User: The target is a YolD-like protein from Alicyclobacillus: MAKKKQQTAVEDPESRINGLTEAEWHEISVLIGEAIEAETPVRITLKSKLGDKVLEGVPFVKDSRLYLRSEEGSTVQVPLERMAKVEEAVRY

The starting design is a 64-residue minibinder: MNKGYVSIEMGYTALGIAIMVLTGKPEFSKEERERYIKILEVVIENANVLFKSFLKEALRELKQ

Modelled complex:
């Protein structure tokens, strides 16, 4: 009961954009923070109403915004309200 | 809290709190909000992290 009762129901999903729990946001933050400091790439999955979109790149923060720098050197701003998952990007 | 006690893990915890606050704005219990404010304050004041300005903005939102 307690574990499932603690899950956010549909009534208040907007307070947890993309359905992420506090623990999931913490896990995401660890991956992003480690990657920022190490300058290593991450893979970020963005929630979309028709499906997920994946961004990859080395994360950094500027002016309270999160960005990814691609291998080509291009930069894209991460829409934080759409983040659903963050993973280590595989480097070869 | 002292600089010697701000771990790398604490810095990343603060980043996750800031992300939640600035994007999702989930409703926090009184205990959670107070704890998160303390964590953000400790990291901002004592840690050398590349996302400090991000943390400061989240702290401002939490203290509203």
């Amino acid at each position: 009961m307690a574990k499932k009762k603690q899950q956010t129901a549909v009534e208040d999903p907007e307070s947890r954009i993309n359905g992420l729990t506090e623990a999931e946001w913490h896990e995401i933050s660890v991956l992003i923070g480690e990657a920022i400091e190490a300058e290593t790439p991450v893979r970020i999955t963005l929630k979309s109403k028709l499906g997920d979109k994946v961004l990859e790149g080395v994360p950094f923060v500027k002016d309270s915004r999160l960005y990814l720098r691609s291998e080509e050197g291009s930069t894209v701003q991460v829409p934080l309200e759409r983040m659903a998952k963050v993973e280590e990007a595989v480097r070869y | 809290m002292n600089k010697g006690y701000v771990s790398i893990e604490m810095g990343y915890t603060a980043l996750g709190i800031a992300i939640m606050v600035l994007t999702g704005k989930p409703e926090f219990s009184k205990e959670e909000r107070e704890r998160y404010i303390k964590i953000l304050e400790v990291v901002i004041e004592n840690a050398n992290v590349l996302f400090k300005s991000f943390l400061k903005e989240a702290l401002r939102e939490l203290k509203q």

What does the site look like?

Advisor: A helical stretch of the target presents hydrophobic Trp25, Ile28, Ile32 and Ile36 among polar residues such as Glu22, Ser29 and Glu37. Strands add Val61 and Arg65, and loops add Ile17, Ser64 and Leu80. All structures and effects on binding here are computed, not measured. Each binder mutant is compared with the best design so far, called the reference.

User: Should phenylalanine 51 to tyrosine be considered a gain-of-binding mutation?

Advisor: Yes, the predicted gain is large, and this mutant becomes the reference. The starting design cannot be placed reliably on the target, whereas the new loop residue Tyr51 rests against target Ile36 and Val61. Tyrosine keeps the aromatic ring and adds a hydroxyl, which may suit a partly exposed hydrophobic patch.

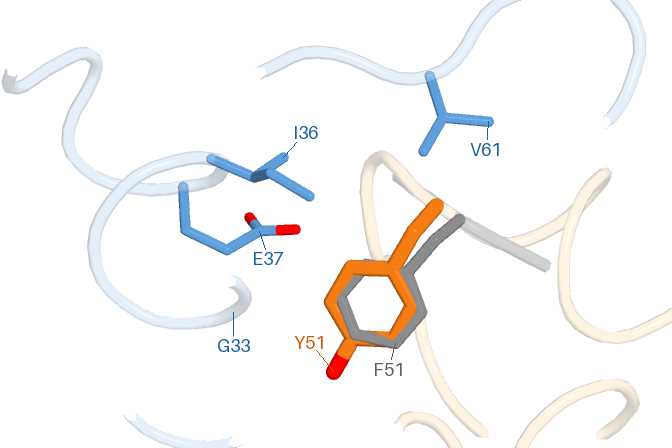
Phenylalanine 51 to tyrosine, with the old side chain gray, the new one orange, and target residues including Ile36 and Val61 blue. These views use one predicted model apiece and draw its polar contacts as dashes; some don't hold up in repeat predictions, and the text doesn't count them.

User: If we introduce isoleucine 19 to methionine, should we expect the binder to improve?

Advisor: Yes, a large improvement is expected, and the mutation is kept. In the binder's first helix, Ile19 lies against target Trp25 and Ser29, while Met19 meets Trp25, Ile28 and Ile32. The longer, unbranched chain probably reaches further into this hydrophobic surface.

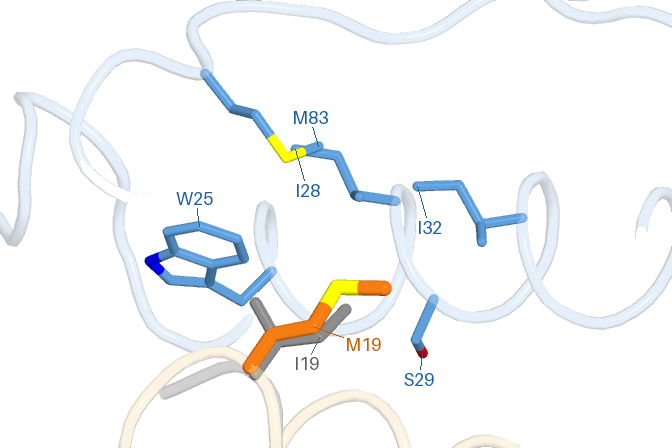
Isoleucine 19 to methionine, with target Trp25, Ile28, Ser29 and Ile32.

User: Would valine 49 to alanine make the binder better?

Advisor: Probably not; it looks far worse in the prediction, so valine stays. Val49, in a binder loop, only grazes target Glu37, yet the mutant has no dependable docking position. That faint contact does not explain the loss; perhaps valine helps shape the loop carrying Tyr51.

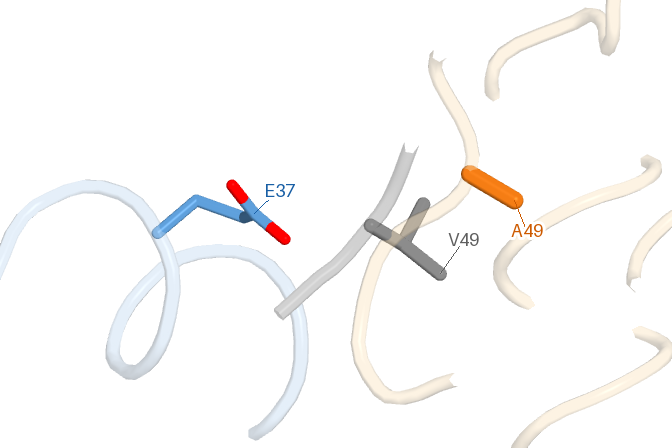
Valine 49 to alanine, overlaid on the reference pose near target Glu37.

User: Is leucine 22 to asparagine an improvement or a regression over the reference?

Advisor: A large predicted regression. Leu22, in the first helix, makes only glancing contact with target Leu80, and with asparagine the binder's placement becomes uncertain. Asparagine is polar and a poorer helix former, so the damage may lie in the binder's own fold.

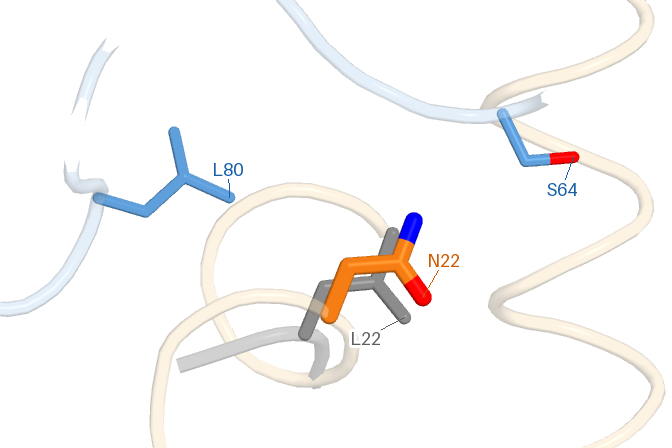
Leucine 22 to asparagine, overlaid on the reference pose near target Ser64 and Leu80.

User: Good or bad for binding: methionine 20 to valine?

Advisor: Bad, by a wide computed margin. Met20 reaches from the first helix to target Ile17, Glu22 and Trp25, while the mutant yields no convincing complex. Short, branched valine probably cannot span that surface, and it is also less comfortable in a helix.

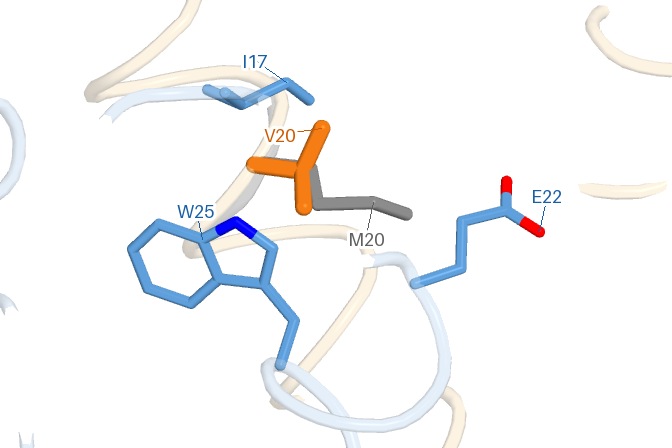
Methionine 20 to valine, overlaid on the reference pose with target Ile17, Glu22 and Trp25.

User: True or false: with isoleucine 8 to lysine, the binder no longer binds as well as the reference.

Advisor: False; it is predicted to bind better, and Lys8 joins the reference. Neither residue holds a steady target contact from this spot in the first helix, and binder Leu50 loses a backbone hydrogen bond to target Glu37. The contacts leave the gain unexplained, though a positive charge may complement the acidic target helix.

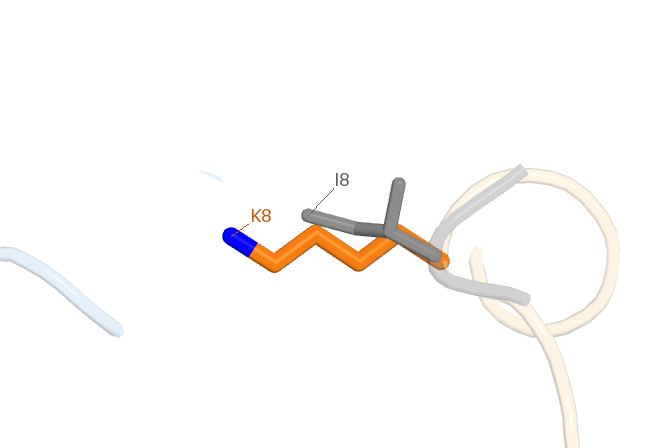
Isoleucine 8 to lysine, with no target residue near enough to draw.

User: Should tyrosine 12 to isoleucine be considered a gain-of-binding mutation?

Advisor: No, it loses predicted binding. Tyr12, in the first helix, covers target Val30, Gly33 and Glu34. Isoleucine keeps the backbone hydrogen bond to target Ser29 but covers only Ser29 and Val30, and binder Thr23 and Pro26 lose target Ile17. A broad ring probably fits better over the flat spot left by glycine.

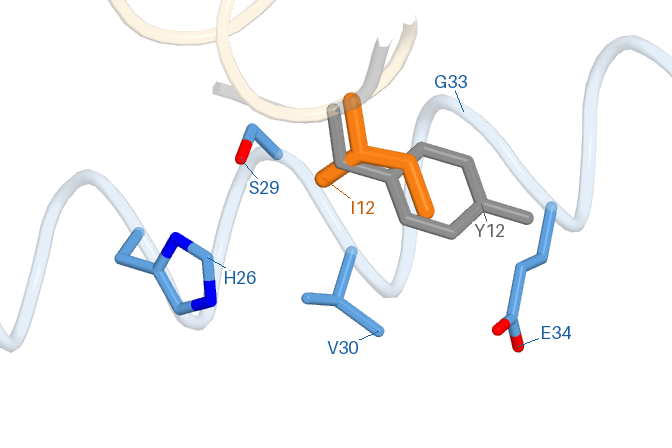
Tyrosine 12 to isoleucine, with target Ser29, Val30, Gly33 and Glu34.

User: If we introduce tyrosine 12 to glutamine, should we expect an improvement?

Advisor: No, expect a steep decline, so tyrosine stays. Glutamine retains the backbone hydrogen bond to target Ser29 and the contact with Val30, but it too gives up Gly33 and Glu34. A flexible polar chain seems a poor substitute for the ring's flat surface.

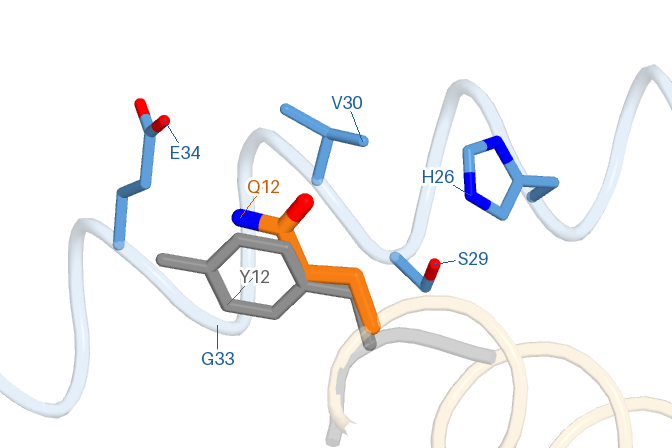
Tyrosine 12 to glutamine, with target Ser29, Val30, Gly33 and Glu34.

User: Would glycine 16 to asparagine, threonine 23 to methionine and tyrosine 36 to asparagine together make the binder better?

Advisor: Probably not; the modelled mutant looks far worse, and none is kept. In the first helix, Gly16 skims target Trp25 and Ser29, whereas Asn16 hydrogen-bonds to Ser29. Met23 adds target Glu81 to threonine's contacts with Ile17, Trp25 and Leu80. In the second helix, Asn36 loses tyrosine's hydrogen bond to target Glu22. Binder Met19 also loses target Ile32, and binder Met20 loses target Glu22 and Trp25. These losses may outweigh the new contacts, but no single mutation can be blamed.

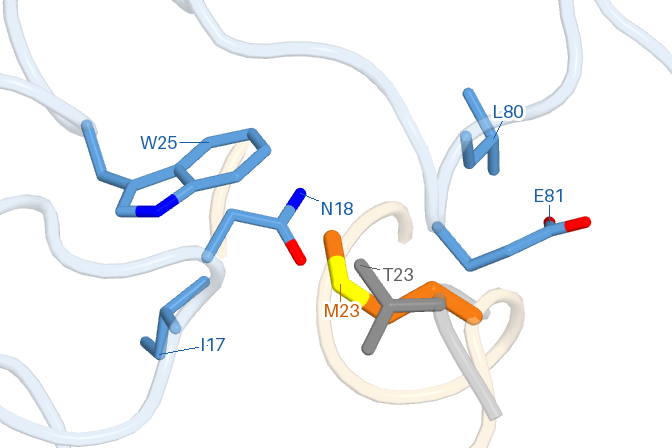
Threonine 23 to methionine, with target Ile17, Trp25, Leu80 and Glu81.

User: Is phenylalanine 54 to leucine an improvement or a regression?

Advisor: Neither; it is predicted to perform on par, so the reference stands. In the third helix, both side chains touch target Val61 and Arg65, with leucine trading Leu80 for Ser64. Elsewhere the binder gains some contacts and sheds others. An aromatic ring appears unnecessary here.

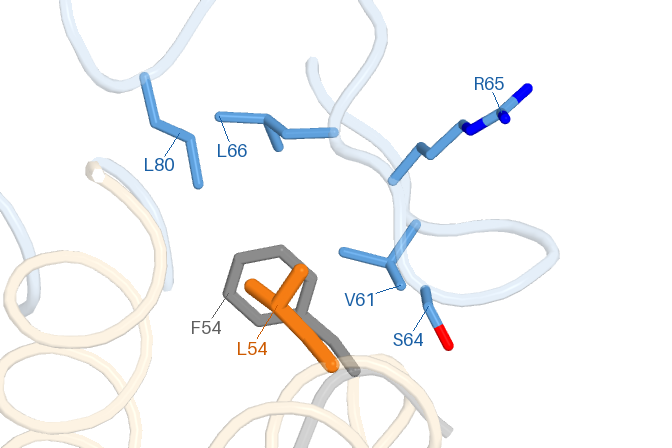
Phenylalanine 54 to leucine, with target Val61, Ser64, Arg65 and Leu80.

User: Good or bad for binding: methionine 19 to valine?

Advisor: Bad, with a large predicted loss. In the current reference, Met19 touches target Trp25 and Ile32, while valine reaches only Trp25. Both isoleucine and valine are shorter than methionine and branch near the backbone, which suggests that reach and flexibility matter here.

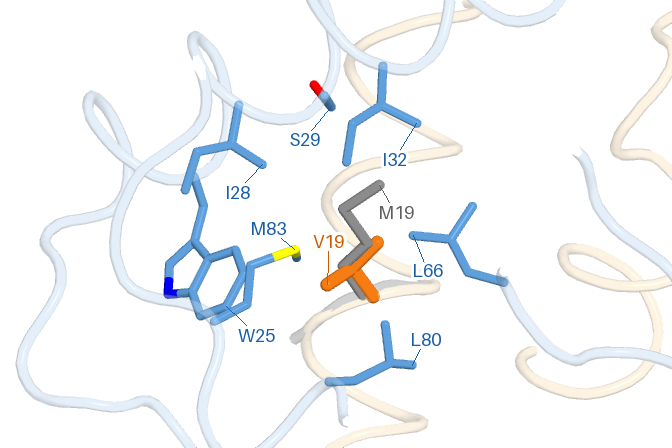
Methionine 19 to valine, with target Trp25, Ile28, Ile32 and Leu80.

User: True or false: with proline 26 to lysine, leucine 50 to tyrosine and phenylalanine 54 to leucine, the binder no longer binds as well as the reference.

Advisor: False; computed binding improves, and all three are carried forward. In the binder's loops, Lys26 keeps proline's contact with target Ile17, and Tyr50 keeps leucine's with target Ile36 and Glu37. Leu54 again trades target Leu80 for Ser64. Binder Tyr12 gains target Glu37, and binder Met19 gains target Ile28 and Leu80, suggesting a closer overall fit. Since Leu54 alone is neutral, the benefit probably involves one or both loop mutations, possibly in combination with it.

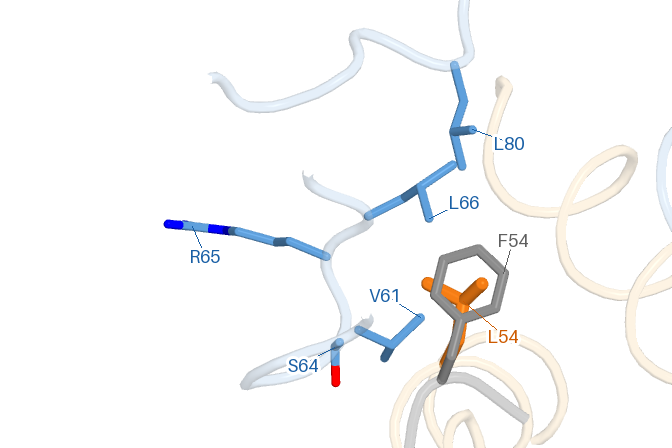
Phenylalanine 54 to leucine within the triple mutant, with target Val61, Ser64, Arg65 and Leu80.

User: Should tyrosine 36 to leucine be considered a gain-of-binding mutation?

Advisor: No, it is predicted to lose binding. Tyr36 hydrogen-bonds to target Glu22, which leucine, lacking a hydroxyl, merely brushes. Binder Lys25 also loses its hydrogen bond to target Asn18. A new one between binder Glu9 and target His26 apparently does not compensate.

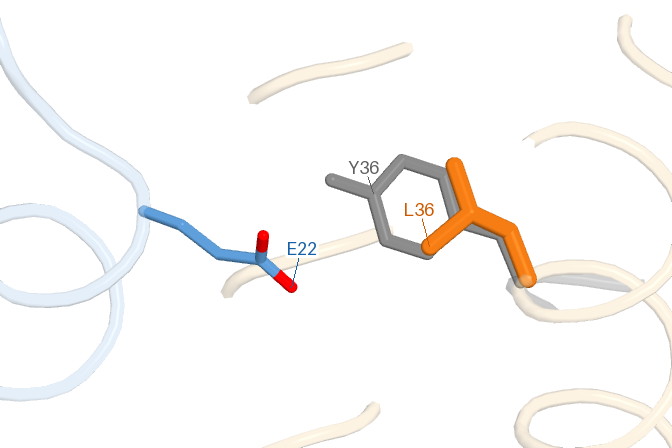
Tyrosine 36 to leucine, beside target Glu22.

User: If we introduce leucine 54 to tyrosine, should we expect the binder to improve?

Advisor: No, expect a large decline. Leu54 sits against target Val61, Ser64 and Arg65, whereas tyrosine meets Arg65 and Leu80. Phenylalanine is tolerated in an earlier reference, so the likely problem is the added hydroxyl, whose length or polarity may push the ring off Val61.

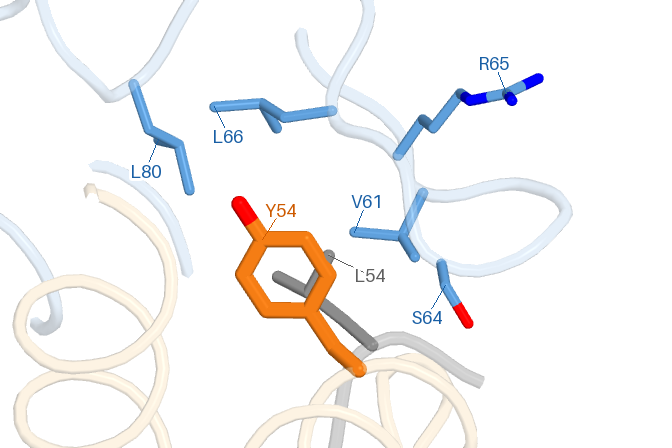
Leucine 54 to tyrosine, with target Val61, Ser64, Arg65 and Leu80.

User: Would glutamate 32 to glutamine make the binder better?

Advisor: Probably not; the prediction looks worse, and glutamate stays. Glu32, in the second helix, has no lasting target contact, and glutamine only just reaches target Glu22. The contacts do not account for the decline, although the lost charge might matter within the binder.

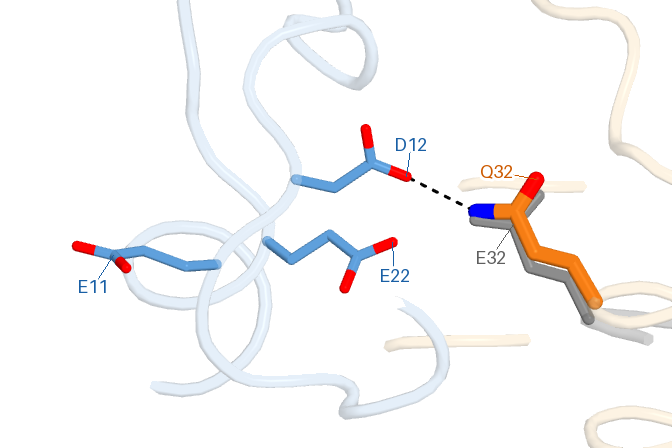
Glutamate 32 to glutamine, with target Glu11, Asp12 and Glu22.

User: Is leucine 15 to alanine an improvement or a regression over the reference?

Advisor: A large regression in modelled binding. Leu15, in the first helix, presses against target Ser29, which alanine scarcely reaches. Binder Tyr12 also loses its hydrogen bond and packing with target Glu37, and binder Met19 loses target Ile28. Leucine's bulk may hold the helix at the angle its neighbours need.

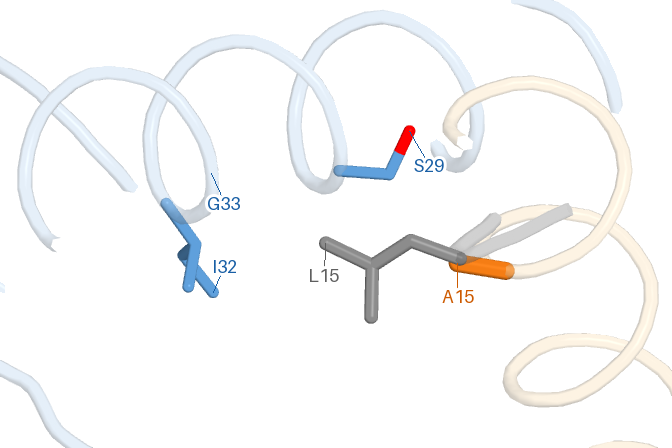
Leucine 15 to alanine, with target Ser29, Ile32 and Gly33.

User: Which design is best overall?

Advisor: The one combining Lys8, Met19, Lys26, Tyr50, Tyr51 and Leu54. It ranks far above the start and has a confidently predicted interface. Its sequence is: MNKGYVSKEMGYTALGIAMMVLTGKKEFSKEERERYIKILEVVIENANVYYKSLLKEALRELKQ

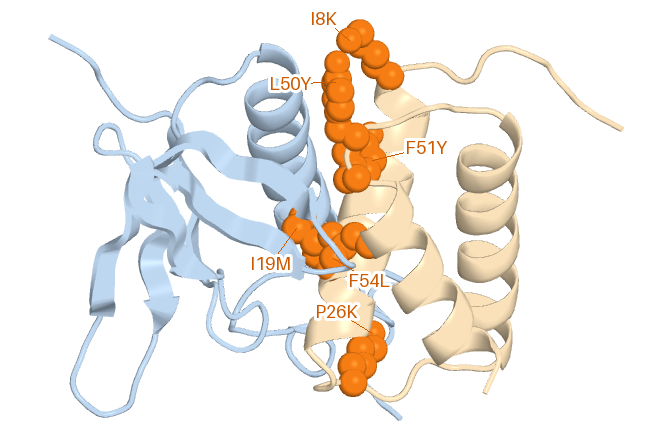
The whole final complex, with the target pale blue, the binder pale orange, and side chains that differ from the start as orange spheres.

User: What does this target want from a binder?

Advisor: The predictions favor a first helix with an aromatic ring at 12 over target Gly33, leucine's bulk at 15, and long, flexible hydrophobic chains at 19 and 20 around target Trp25. They favor binder Tyr51 against target Ile36 and Val61, leucine or phenylalanine at 54, and a hydrogen-bonding tyrosine at 36 facing target Glu22. Lysine is preferred to isoleucine at binder position 8, and in the final model it forms a salt bridge with target Glu37.

They disfavor shortening binder residues 15, 19 or 20, removing the tyrosines at 12 or 36, and placing tyrosine at 54. They also favor keeping binder Leu22, Glu32 and Val49, where the tested replacements cost predicted binding even though these residues make little or no contact with the target.